Designing a minibinder against FlgN

A histidine, with a cysteine as its neighbour, sits midway along a long, mostly helical site on FlgN, a flagella synthesis protein from Vibrionaceae. The starting binder lays two helices, 65 residues in all, along this site. All the structures and binding outcomes here come from computation, and none has been measured.

Target sequence: MSDETLTFEQQLSAQAEDVNALLDVMQAEISAIASRKATDIDALAKQKLALINAIRQRDQFLARCPELAAPSDETKEQIINIQDVLTQCHQQNENNGIALQRAQLSMHKLRNLFQEATGKSEMTYDSEGQASGSRTLGTNIKA

Starting binder: SLKEKLKEFKESFKKDYEELLKDAKDSGNPALYKIFATMYQIEEKLLKTMLKTVEMIEKFLKENQ

Swaps are always in the binder. Each mutant is built on, and compared with, the reference: the best design up to that point.

Mutant 1. F9->S replaces a first-helix ring lying against target I52, N53 and R56. E43->Q changes a second-helix acid that touches target L86 and sits near target D59. The pair is predicted to be advantageous and becomes the reference. S9 hydrogen-bonds to target N53, while Q43 keeps the L86 contact without the like-charge repulsion. Either change could explain the gain.

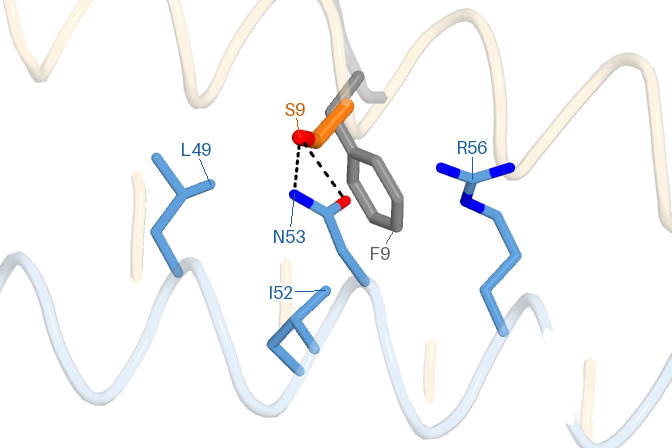
F9->S with target L49, I52, N53 and R56; old side chains are gray, new ones orange and target residues blue. In every panel, a dashed line is a polar contact in that particular model; the text follows the consensus of the predictions, so the two can differ.

Mutant 2. L2->P, I42->V and E63->N alter residues that meet, respectively, target K46, target Q83 and L86, and target Q104, H108 and R111. The set is predicted to be tolerated, with no gain, so the reference stays. The binder docks differently, however: V42 lies on target K48 and L49, and P2 and N63 have no steady partner. The tie therefore says little about the original contacts.

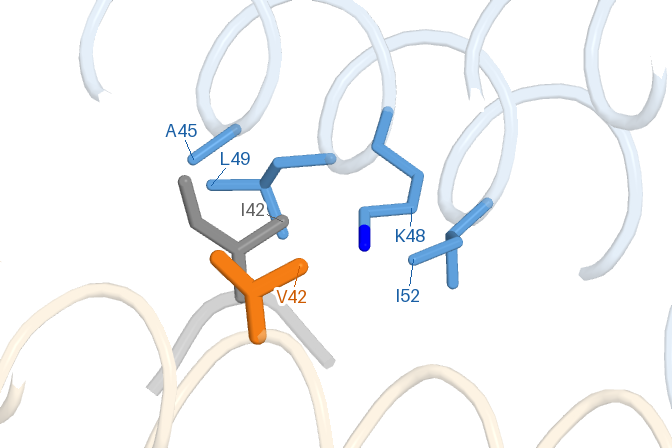
I42->V with target A45, K48, L49 and I52.

Mutant 3. I42->M changes the branched side chain on target Q83 and L86, and F60->A removes a ring resting on target R36, L100, A103 and Q104. This mutant scores far below the reference. In a different pose, M42 meets target K48 and L49, and A60 meets target L68. Losing the ring's broad packing surface plausibly contributes.

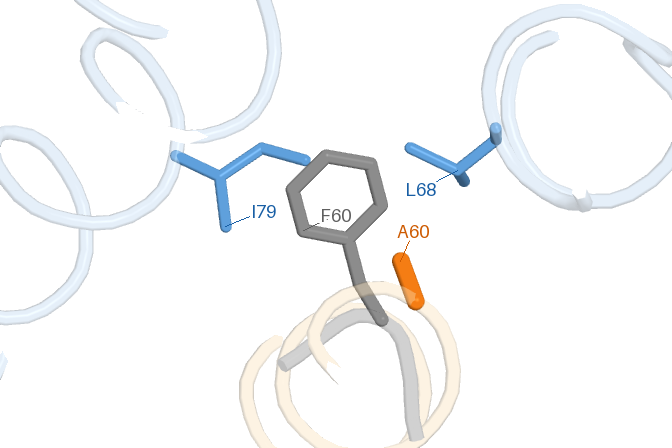
F60->A with target L68 and I79.

Mutant 4. I35->V shortens a residue touching target I79 and Q83, and L46->D replaces the leucine against target C89 and H90. The predicted effect is strongly negative. The binder shifts, V35 loses steady contact, and D46 forms a salt bridge with target K48 beside I52. That ion pair probably cannot repay the lost nonpolar packing.

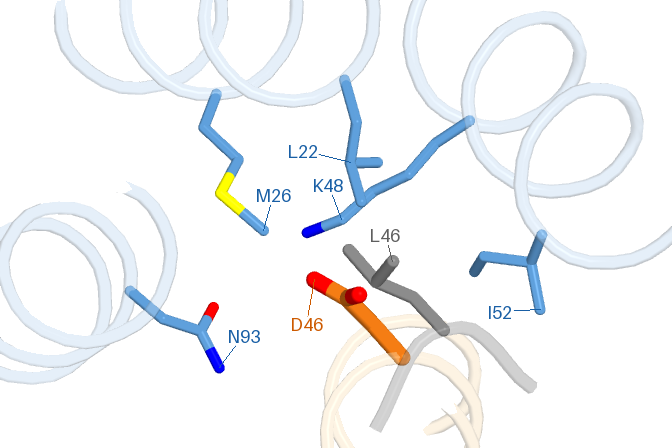
L46->D with target L22, M26, K48, I52 and N93.

Mutant 5. N29->L changes the loop residue on target A69. E63->Q and N64->E change two residues hydrogen-bonded to target R111, with E63 also reaching target Q104 and H108. The mutant comes out far behind in the prediction. The pose shifts, L29 only grazes target M123, Q63 has no steady partner, and E64 pairs with target K76. Disturbing both ends of the second helix may be the cost.

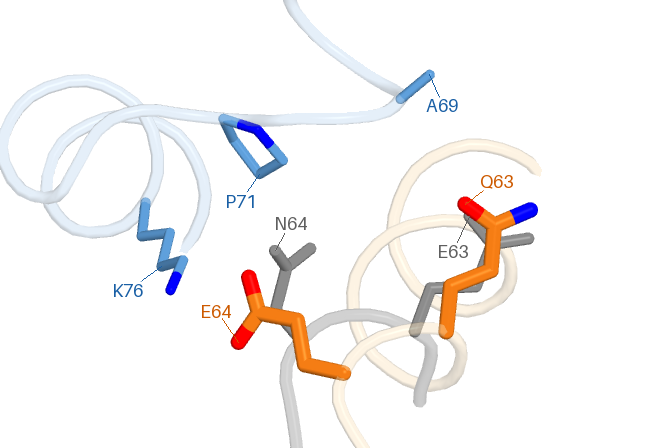
N64->E and E63->Q with target A69, P71 and K76.

Mutant 6. K45->I replaces a lysine lying on target H90, and N64->E changes the asparagine on target M107 and R111. The prediction puts this pair about level with the reference, which stays. I45 still rests on H90, and E64 finds a salt bridge with target R36. Position 45 seems to need packing more than charge, and N64->E alone is unlikely to explain mutant 5.

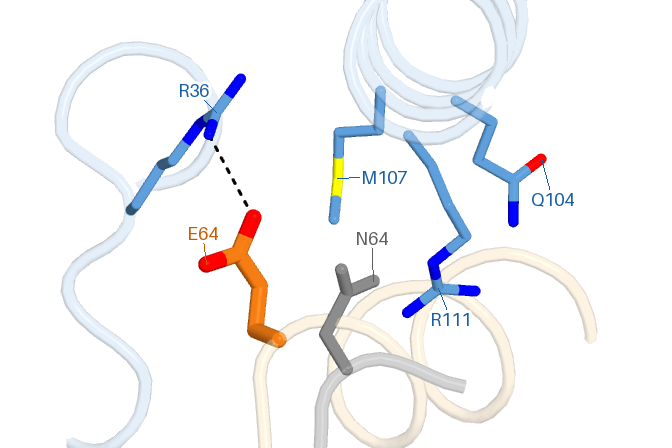
N64->E with target R36, Q104, M107 and R111.

Mutant 7. N29->F and L32->W put rings in place of residues touching target A69, and A63 and L68, respectively. I42->T makes the contact with target Q83 and L86 more polar. The combination is predicted to be damaging. The binder relocates, with both rings on target M107 and T42 on target K48. The rings may be too bulky for their original surroundings.

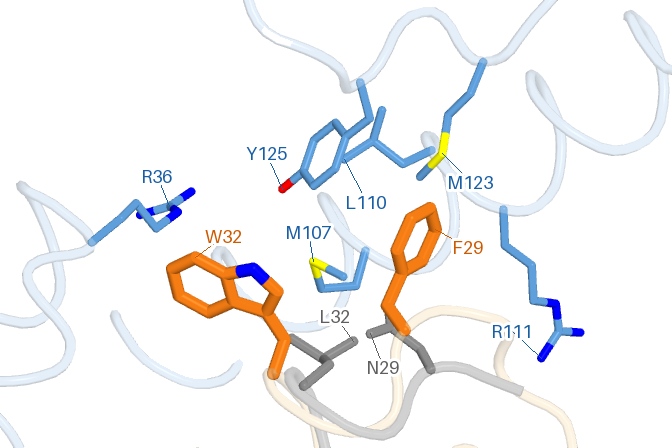
L32->W and N29->F with target R36, M107, L110 and R111.

Mutant 8. S9->R replaces the hydrogen-bond partner of target N53, I42->T again alters the contact with target Q83 and L86, and N64->Q lengthens the residue on target M107 and R111. This one scores below the reference. In another pose, R9 pairs with target D42, T42 hydrogen-bonds to target N93, and Q64 has no steady contact. The new polar bonds apparently do not make up for the original fit.

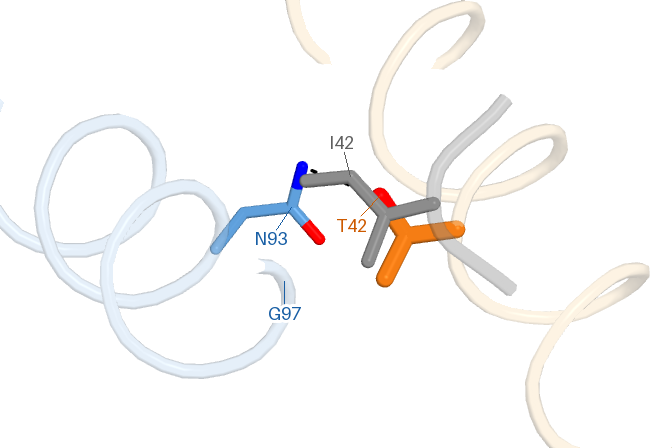
I42->T with target N93 and G97.

Mutant 9. S12->K lengthens a residue that just brushes target R56. M56->L changes the methionine on target G97, L100 and Q101, and F60->A removes the ring on target R36, L100, A103 and Q104. The predicted effect is negative. K12 lies along R56 and L56 keeps L100 and Q101, but A60 makes no steady contact. Binder T53 also loses its hydrogen bond to target N93. As in mutant 3, the missing ring is a likely cause, though never tested alone.

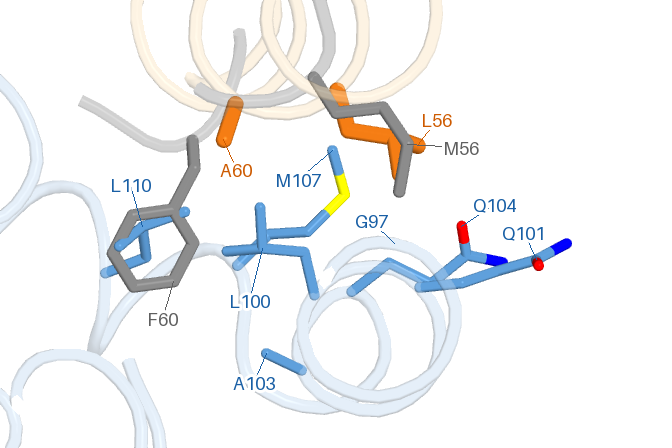
M56->L and F60->A with target G97, L100, A103 and Q104.

Mutant 10. N29->M changes the loop contact with target A69. T49->K replaces a threonine that touches target H90 and hydrogen-bonds to N93, and M50->I alters the residue against target M26, K48 and I52. The mutant scores far below the reference. The model cannot place it reliably, so there are no new contacts to interpret. A long cation and a branched side chain may fit the middle of the interface poorly.

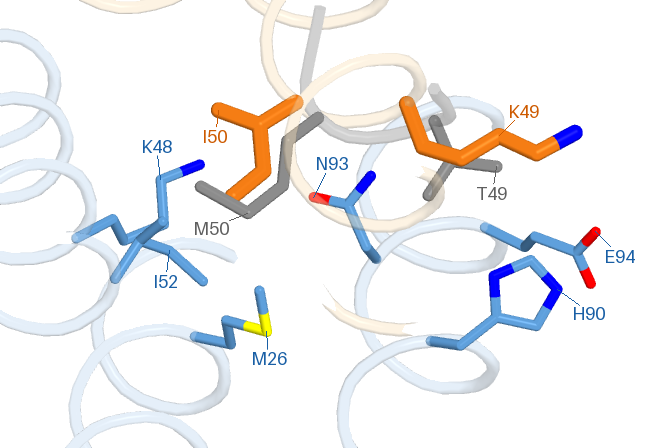
M50->I and T49->K with target M26, K48, I52, H90 and N93.

Mutant 11. F13->L replaces a ring that only skims target R56, and F36->L one that touches target D59, L62, A63 and L68. K52->V changes a residue with no steady target contact. The mutant comes out ahead in the prediction, and all three swaps enter the reference. L13 now packs against R56, L36 keeps just A63, and V52 still has no partner. Binder E19 gains a salt bridge with target R64, and binder N29 bonds to the backbone of target A69. The smaller side chains may let the helices settle better, but no single swap can take the credit.

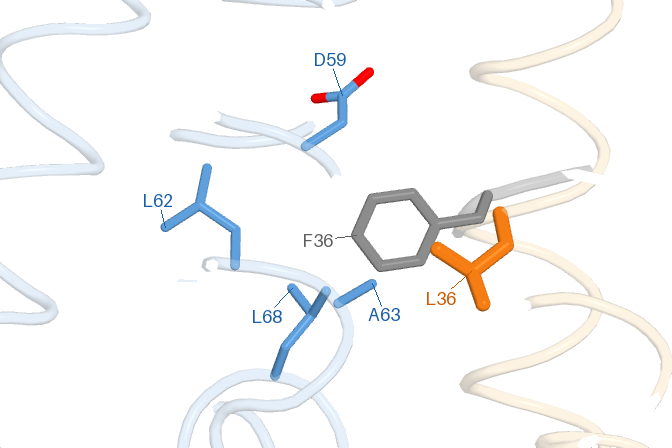
F36->L with target D59, L62, A63 and L68.

Mutant 12. L47->K replaces the leucine on target I52, T53->Q lengthens a hydrogen-bond partner of target N93, and Q65->F changes the terminal residue near target A38. The set is predicted to be severely damaging. The binder docks differently, with K47 pairing with target D42, Q53 reaching target R36 and M107, and F65 lacking steady contact. A charge probably suits the original spot beside I52 poorly.

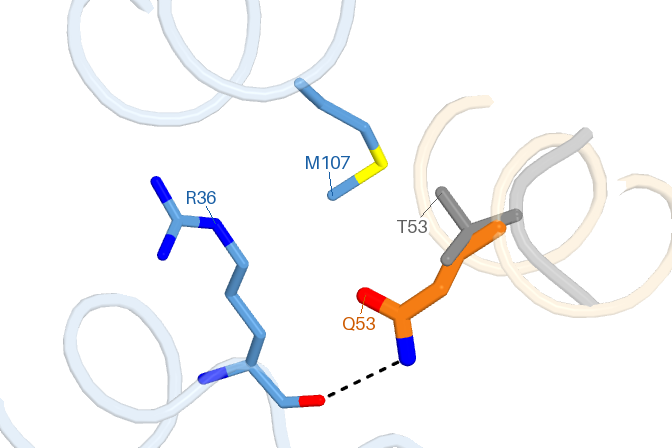
T53->Q with target R36 and M107.

Mutant 13. D16->R reverses the charge of a residue bonded to target R56 and Q60. N29->M replaces the partner of target A69's backbone, and T38->S trims a contact with target Q83. The predicted effect is large and negative. In the new pose, R16 bonds to the backbone of target G97, M29 grazes target M107, and S38 has no steady partner. Repulsion from R56 is a likely contributor.

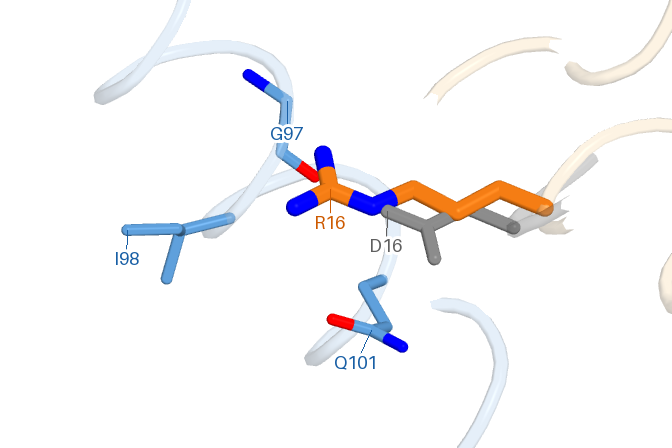
D16->R with target G97, I98 and Q101.

Mutant 14. L20->E puts an acid where leucine touches target A63, and M56->H replaces the methionine on target G97 and L100. The pair comes out behind in the prediction. E20 keeps A63 and pairs with target R64, but binder E19 loses that same salt bridge. H56 touches target L100 and Q101 but leaves G97. The mutant seems to give up nonpolar packing for an ion pair it already had.

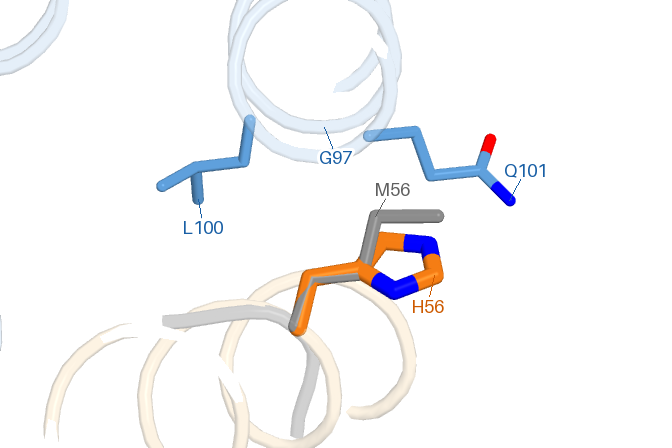
M56->H with target G97, L100 and Q101.

Mutant 15. L46->H changes the leucine on target C89 and H90, and K59->Y a residue at the fringe of target Q104. This mutant scores well below the reference, by a large margin. The binder shifts, H46 hydrogen-bonds to target E29 and touches L100, and Y59 has no steady contact. Together with mutant 4, this suggests position 46 should stay nonpolar.

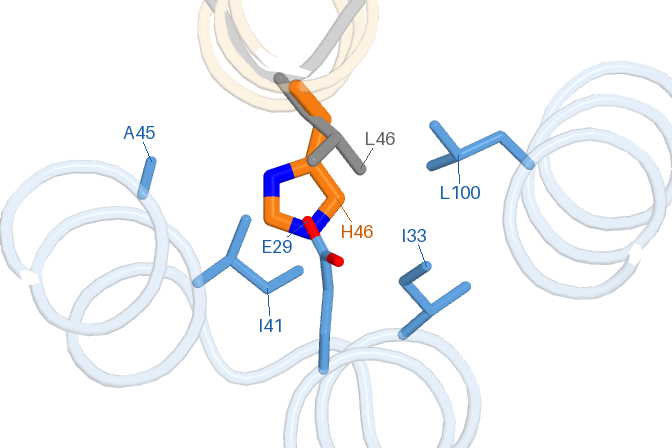
L46->H with target E29, I33, I41, A45 and L100.

Mutant 16. I42->Y puts a ring at the contact with target Q83 and L86, and K59->N shortens the residue near target Q104. The swaps are predicted to be highly damaging. Y42 ends up on target A38 in a different pose, and N59 has no steady partner. Every mutant that changes I42 docks differently, which suggests isoleucine helps hold the pose, although other swaps always accompany it.

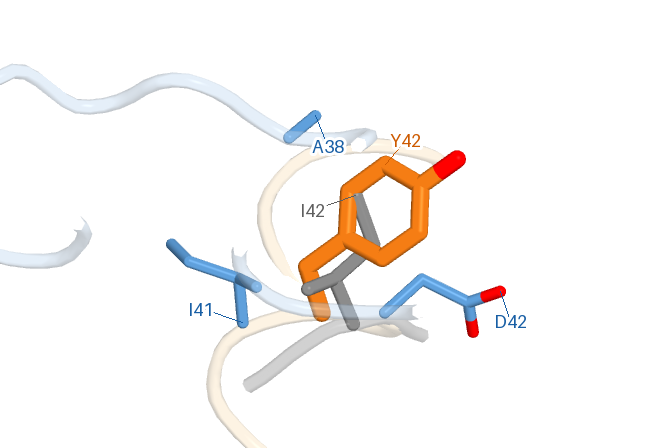
I42->Y with target A38, I41 and D42.

The best design overall is mutant 11, which carries F9->S, E43->Q, F13->L, F36->L and K52->V. It scores above the start and has a confidently modelled interface, in which Q43 hydrogen-bonds to target D59.

Final binder: SLKEKLKESKESLKKDYEELLKDAKDSGNPALYKILATMYQIQEKLLKTMLVTVEMIEKFLKENQ

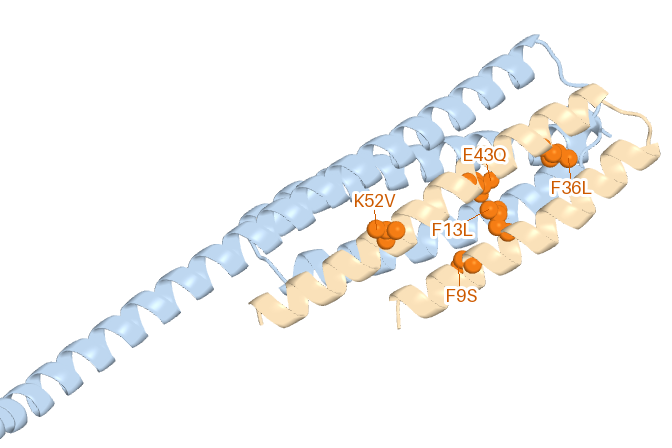
The final complex, with the target pale blue, the binder pale orange and side chains that differ from the start as orange spheres.

So what does FlgN want? Since the swaps come in groups, each preference is an inference. Along the binder's second helix, the predictions favor nonpolar packing: I42 on target Q83 and L86, L46 on target C89 and H90, L47 and M50 on target I52, and M56 and the F60 ring on target L100. Between them, they favor short threonines at 49 and 53 to hydrogen-bond with target N93.

On the polar stretch of the site, they favor binder acids at 16 and 19 facing target R56 and R64, a neutral residue at 43 beside target D59, and N29 against target A69. The best design also has serine at 9 and leucines at 13 and 36 in place of phenylalanines, while positions 45 and 64 appear to allow some variation.

The predictions argue against polar or charged residues at 46 and 47, a positive charge at 16, large hydrophobics at 29, replacing I42, and cutting F60 down to alanine. A new salt bridge seldom makes up for lost packing in these models, especially when the binder has to move to form it.